This site asks a binder to cover exposed aromatic and aliphatic side chains on neighboring helices while accommodating the charged groups around them. The target is a DUF86 domain-containing protein from Methanobacteriaceae, and the design is a 68-residue minibinder. All structures and binding outcomes here are computed, and none has been measured experimentally.

Target sequence: MSDNKSNSAKNELPPISPEALSSFQENSTTLIKETVSRSLKHYHEVEHHGENAPQILTTGLEFTTKMLEAAMSMGEVSLLEDELKWAKDRLPHDGVKMKQVLHRFKIYRDVIQETLPSEYATEITAFMDWMINYQQAMIE

Starting binder: MRRAFREFFRAFRKIARSADPDDYLYYLAAVVRFVERFIELGYDDPEARDFLRDVKAELAEERRRRRR

Co-folded model of the target and the binder:
């Protein structure tokens, strides 16, 4: 509603509805498993992580999922921003390239949109789009 | 809201402890940073500070363990 805008408000995105949060939480395992499955079709993940790629991706997505839950429930994208900046500066690199992380976020967004009822997915993908745009900007 | 904080903190720590040993220190540090940011946003209460202290201690102990 008051998403318009530009508003210099402290938070750019409002907290998601309790119903959207519940839907996200109920489906988290499915969202993560499908995202990992699609991500592994890209051979580069195996080259970076070897035989443990499924487990490594799963743990990373579990962490991302909880970070996203916190940000969405509070309406605080700054929680996401801080973690993304921290990861960029801290990763010893980068065996995981920022572009691979970006592609994984895009897959996760698509899985959310395909899996959850559309009205709840809309609220959640607003946060994922923010993350994707932020990550893209750090690469460019 | 207070119950949600505790749930998030516990979940983050559990994920870190479940990680591959090579990633454990990374995730513990990420948890520390997340809780620090949480407090900086104004959610500074004794429970958050106690959790932060505990996770920092776990991180320091694991760093010492790996030096042996």
């Amino acid at each position: 509603m008051s998403d318009n805008k530009s508003n210099s408000a402290k938070n750019e995105l409002p907290p998601i509805s309790p119903e959207a949060l519940s839907s996200f939480q109920e489906n988290s395992t499915t969202l993560i498993k499908e995202t990992v499955s699609r991500s592994l079709k890209h051979y580069h993940e195996v080259e970076h992580h070897g035989e443990n790629a499924p487990q490594i991706l799963t743990t990373g997505l579990e962490f991302t999922t909880k970070m996203l839950e916190a940000a969405m429930s509070m309406g605080e994208v700054s929680l996401l921003e801080d973690e993304l900046k921290w990861a960029k500066d801290r990763l010893p690199h980068d065996g995981v390239k920022m572009k691979q992380v970006l592609h994984r976020f895009k897959i996760y967004r698509d899985v959310i949109q395909e899996t959850l009822p559309s009205e709840y997915a809309t609220e959640i993908t607003a946060f994922m789009d923010w993350m994707i745009n932020y990550q893209q900007a750090m690469i460019e | 809201m207070r119950r949600a904080f505790r749930e998030f903190f516990r979940a983050f720590r559990k994920i870190a402890r479940s990680a591959d040993p090579d990633d454990y220190l990374y995730y513990l540090a990420a948890v520390v940073r997340f809780v620090e940011r949480f407090i900086e946003l104004g959610y500074d209460d004794p429970e958050a500070r106690d959790f932060l202290r505990d996770v920092k201690a776990e991180l320091a102990e694991e760093r010492r363990r790996r030096r042996r």

Initially, the binder's first helix lies against the target from E62 to A70, while its second covers target F63, L79 and W86. Each variant is made from the current lead and compared with it.

## D20I

D20I brings a large gain in predicted affinity and becomes the current lead. The binder's loop aspartate has no stable partner, whereas isoleucine rests against target N52, Q55 and I56, and binder S18 adds a backbone hydrogen bond to Q55. Replacing a short acid with a larger hydrocarbon surface probably helps seat the loop.

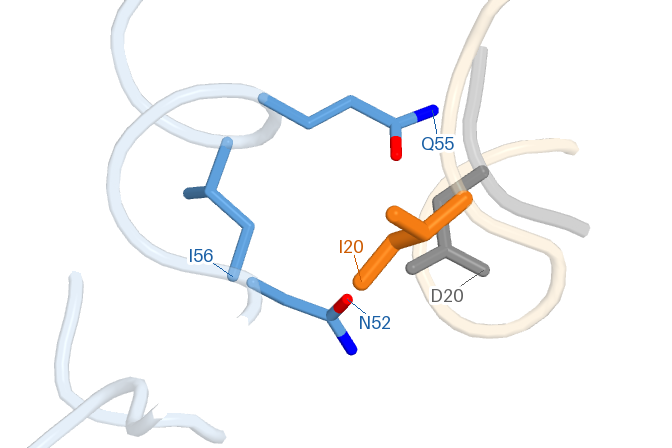
D20I beside target N52, Q55 and I56, with the old side chain gray, the new one orange and target residues blue. Here and below, any dashes link polar atoms that lie close in one sampled model; the text counts only contacts that most of the models share.

## F12Q+D23F

This variant's modelled grip is far looser than the current lead's. In helix 1, glutamine at 12 loses target M67, while in helix 2, position 23 trades target P92 for I56, L91, D94 and V96. A polar amide against target F63 may be costly, but the two mutations are not separated.

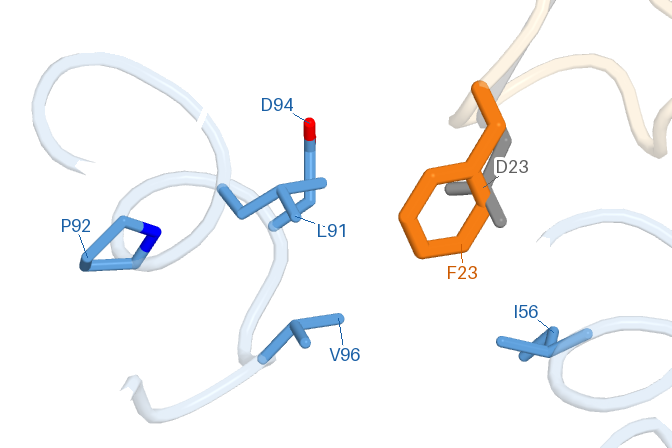
D23F with target I56, L91, P92, D94 and V96.

## Y27L+A30L+R37H

For predicted binding, this combination is a large step backward. Leucine at 27 keeps target F63 but loses T59 and the hydrogen bond to the G60 backbone. Binder L30 brings hydrocarbon against target D82 and E83, and H37 hydrogen bonds to target S78 and D82. Losing the tyrosine or crowding the acids could outweigh those new bonds.

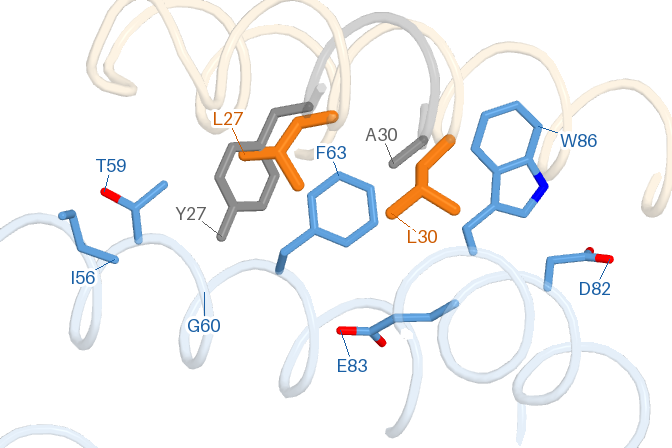
A30L and Y27L with target T59, G60, F63, D82, E83 and W86.

## F5W+Y27L+Y43L

Between this variant and the current lead, the lead is predicted to bind far better. Binder W5 engages target M74 more fully, and L43 retains that same partner. Y27L again gives up target T59 and G60, making it a recurring suspect, though it is not tested alone.

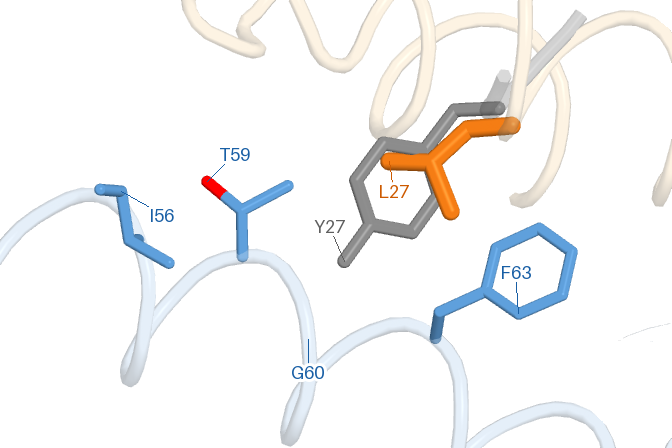
Y27L with target I56, T59, G60 and F63.

## I15M+I20A+F34E

These mutations produce a large loss in predicted affinity. Binder F34 covers target M67, A70 and L79; glutamate abandons them and sits near target D82 and E83, where repulsion is likely. Binder A20 loses the loop's packing, M15 keeps only target F63, and the whole binder shifts, so several causes are plausible.

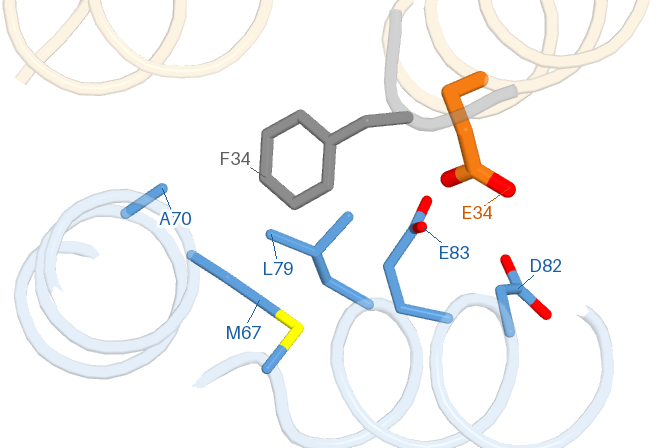
F34E with target M67, A70, L79, D82 and E83.

## F8Y+Y27T+R33A

The computed hold on the target is much weaker with this variant. Binder Y8 adds a hydrogen bond to target E69, but T27 has no lasting contact and A33 loses the salt bridge to target D82. Threonine is probably too short to replace tyrosine, although the cost may be shared.

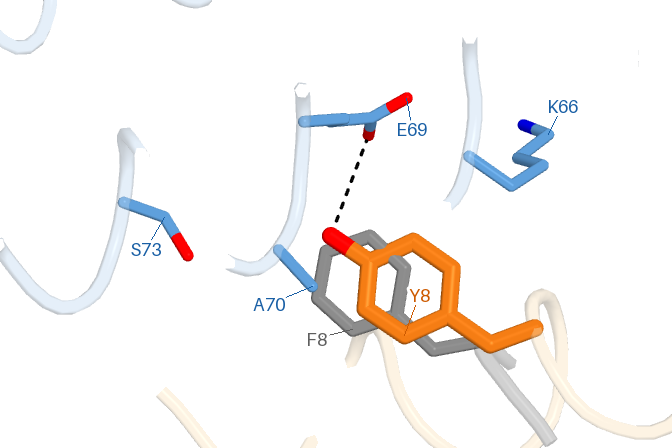
F8Y with target K66, E69, A70 and S73.

## F8G+Y26F+F38Y

In predicted binding, this set is neither a gain nor a loss, and it is not kept. Binder F26 retains target W86, R90, L91 and P92, and Y38 still meets target M74. Glycine at 8 gives up target E69 and A70, suggesting that a ring there is dispensable unless the other mutations compensate.

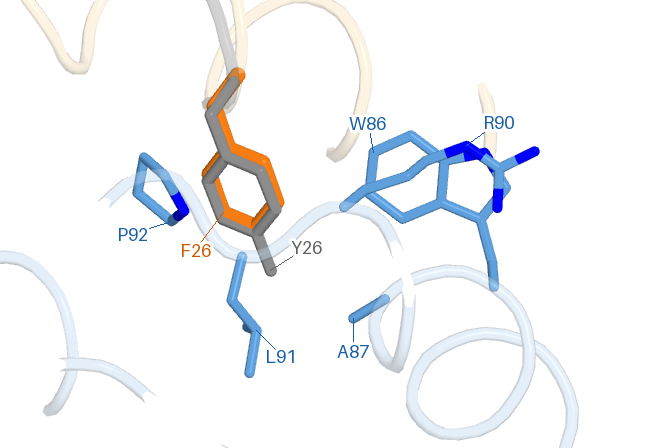
Y26F with target W86, R90, L91 and P92.

## Y26V

Of Y26V and the current lead, the better predicted binder is the lead. Valine still touches target W86 but no longer reaches R90, L91 or P92. Since phenylalanine preserves those contacts, the ring's reach appears to matter more than its hydroxyl.

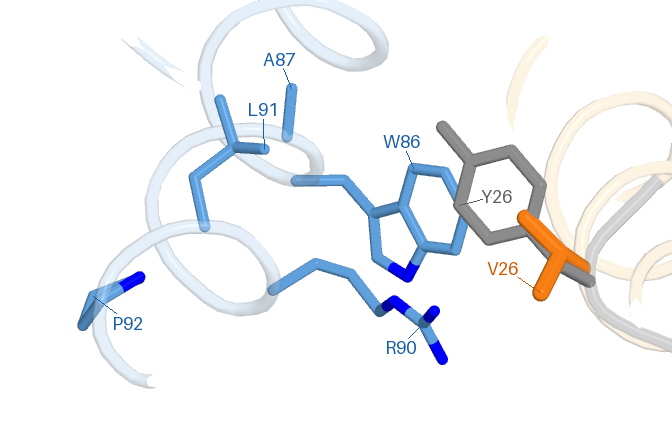
Y26V with target W86, R90, L91 and P92.

## A30M+L41A

A30M+L41A lowers predicted affinity. Methionine at 30 adds target E83 to its partners F63 and W86, while alanine at 41 lets go of target E76 and L79. Either extra bulk at a close approach or lost coverage could be responsible.

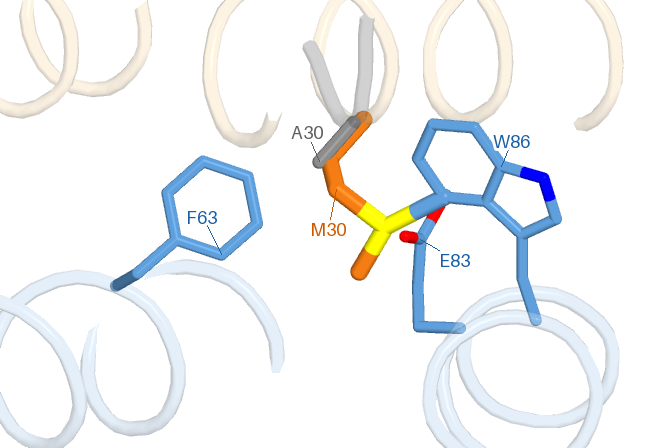
A30M with target F63, E83 and W86.

## I20L+R33G+F38W

This variant is expected to grip far more loosely than the current lead. Binder L20 keeps the loop's partners, and W38 adds target L79. Glycine at 33 loses both the salt bridge to target D82 and packing against W86. It may also destabilize helix 2, though its effect is not isolated.

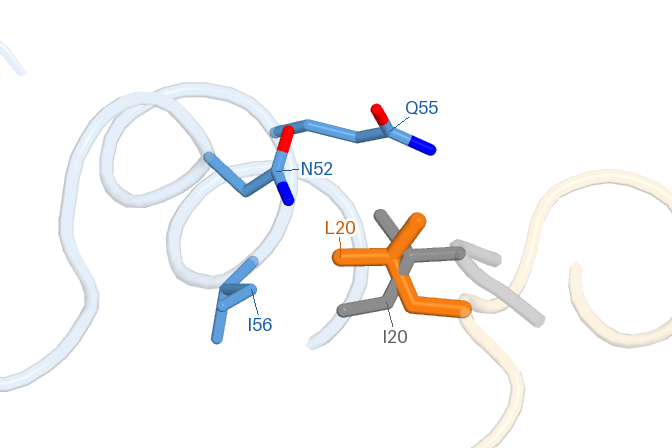
I20L with target N52, Q55 and I56.

## F8I+V31T+R37K

For predicted binding, this variant is an improvement, and all three mutations enter the current lead. Binder I8 adds target K66 to E69 and A70, and binder F5 now meets A70. Lysine at 37 lies along target S78 and L79, while position 31 still only grazes target F63. Helix 1 may fit more closely, but no single mutation can take the credit.

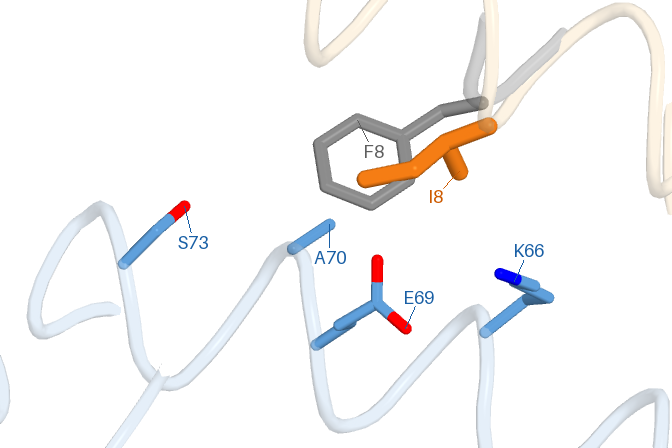
F8I with target K66, E69, A70 and S73.

## A4Q+D23F

Between A4Q+D23F and the current lead, the variant is the better predicted binder, and both mutations are kept. Position 4, previously unengaged, hydrogen bonds to target S73. Position 23 exchanges a salt bridge with target R90 for packing against I56, D94 and V96, a partly hydrophobic patch suited to a ring. Either change may help, and the result points to F12Q as the likelier liability in F12Q+D23F.

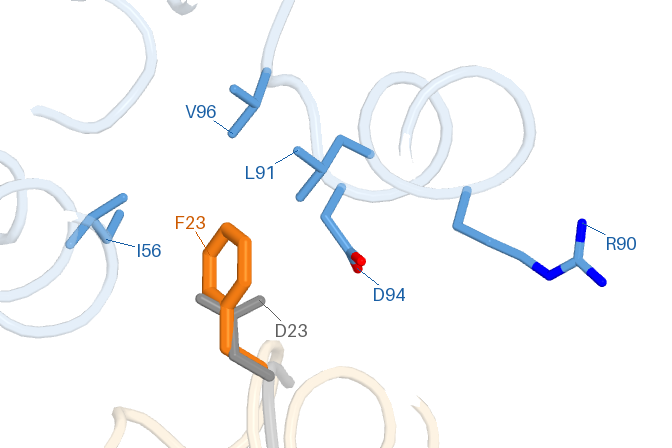
D23F with target I56, R90, L91, D94 and V96.

## L41I

L41I leaves predicted affinity about level and is not adopted. Both isomers contact target E76 and L79, so the branching of this side chain seems unimportant.

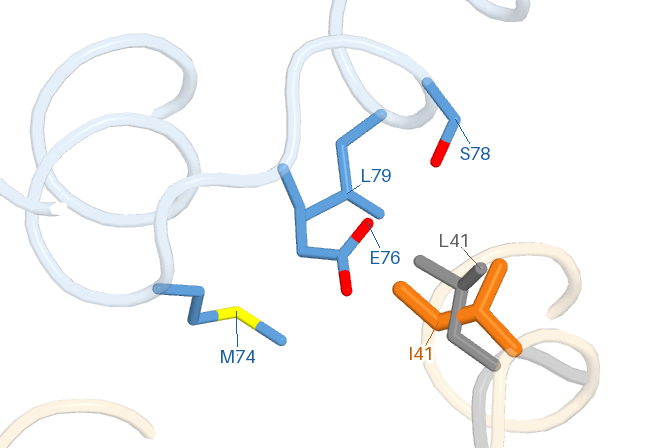
L41I with target M74, E76, S78 and L79.

## F23M

The modelled grip of F23M is no tighter or looser, so phenylalanine stays. Methionine reaches the same target residues, I56, D94 and V96, suggesting that a flexible hydrophobic chain serves as well as a ring.

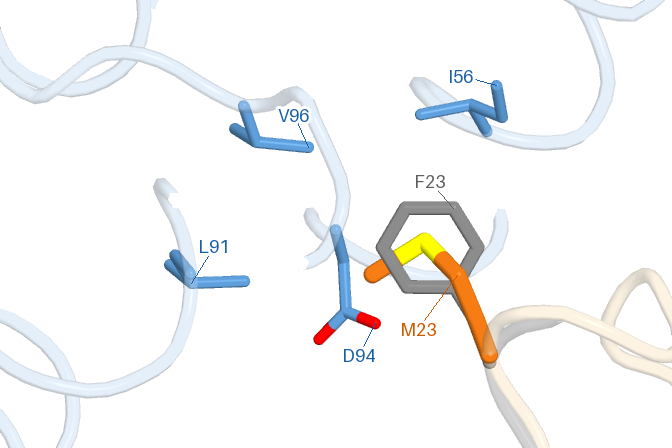
F23M with target I56, L91, D94 and V96.

## I20K

In computed binding, I20K is neither an advance nor a setback, and isoleucine remains. Lysine loses target I56 but lies against N52 and Q55 and hydrogen bonds to N52. Its methylenes and amine together may make up for the lost packing.

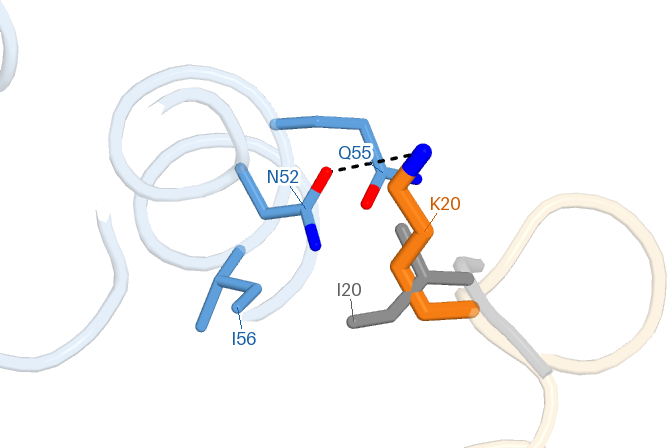
I20K with target N52, Q55 and I56.

## Y26F+R33E

Neither this variant nor the current lead is predicted to bind better, so the lead stands. Binder F26 preserves the ring's contacts. Glutamate at 33 replaces the salt bridge to target D82 with a like-charge approach, yet packs against D82, E83 and W86. Side-chain length may therefore matter more here than charge.

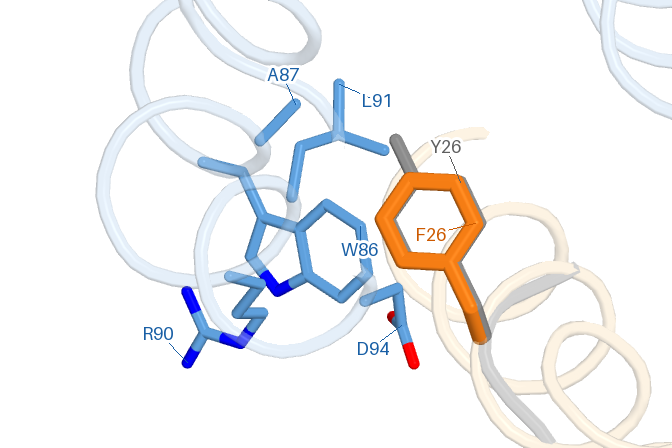
Y26F with target W86, R90, L91 and D94.

## A19F

A19F reduces predicted affinity. The ring engages target Q55 and I56, but binder I20 loses target N52 and Q55, and binder I15 loses target T59. The added bulk appears to displace its neighbors.

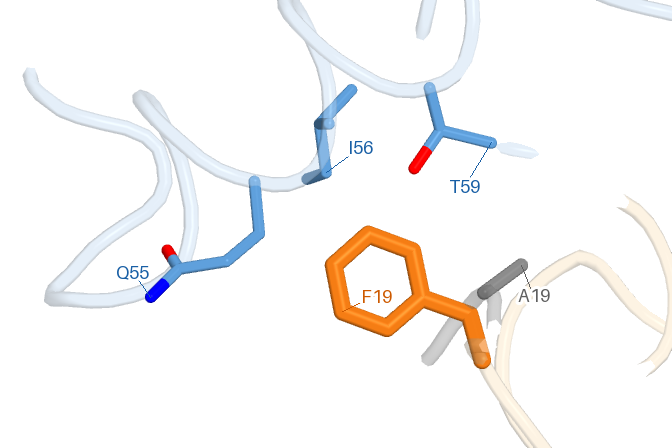
A19F with target Q55, I56 and T59.

## K37S+L41Y

This variant's predicted hold is about unchanged, and it is not kept. Both new hydroxyl-bearing residues hydrogen bond to target D82, but both positions lose target L79, and binder E40 comes near the like-charged D82. These effects may cancel.

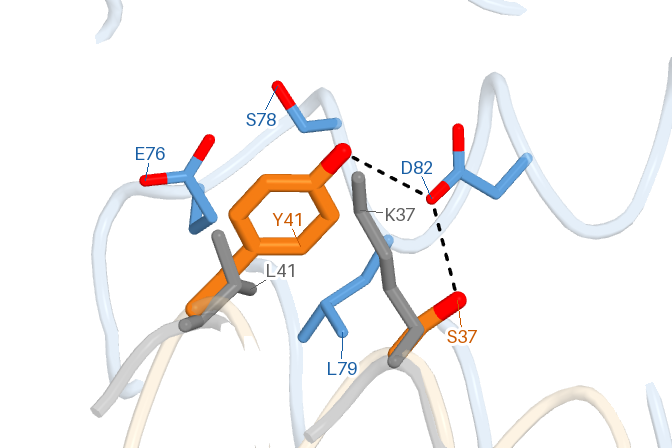
L41Y and K37S with target E76, S78, L79 and D82.

## The resulting design

The best design overall carries A4Q+F8I+D20I+D23F+V31T+R37K. It is predicted to bind far better than the start, and its interface is modelled with confidence.

Final binder: MRRQFREIFRAFRKIARSAIPDFYLYYLAATVRFVEKFIELGYDDPEARDFLRDVKAELAEERRRRRR

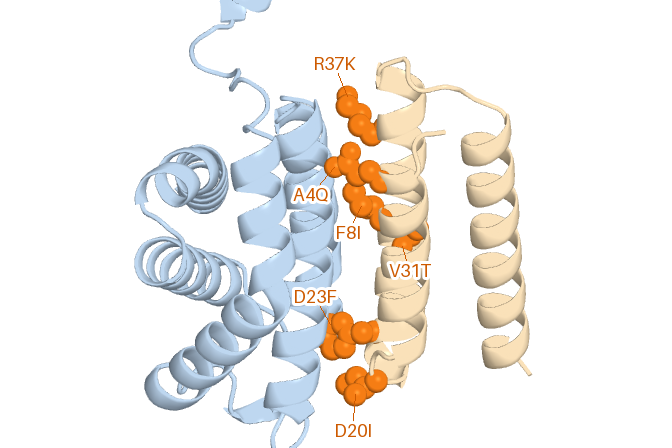
The final complex, with the target pale blue, the binder pale orange and side chains that differ from the start as orange spheres.

## What this target wants

The predictions favor an aromatic core of binder F12, Y27 and F34 over the target surface around F63 and M67, with Y27 hydrogen bonded to the target's G60 backbone and a small residue at binder position 30. Every variant altering these positions fares worse, though always alongside other mutations.

Around that core, they favor a ring at binder position 26 and a long side chain at 33, both against target W86. Position 20 takes isoleucine or lysine, 23 phenylalanine or methionine, and 41 leucine or isoleucine. Binder Q4, I8, T31 and K37 are supported only in combination.

The predictions argue against aspartate at 20, a bulky ring at 19 and valine at 26. Less directly, they also discourage cutting 33 down to alanine or glycine, or placing an acid at 34 beside target D82 and E83.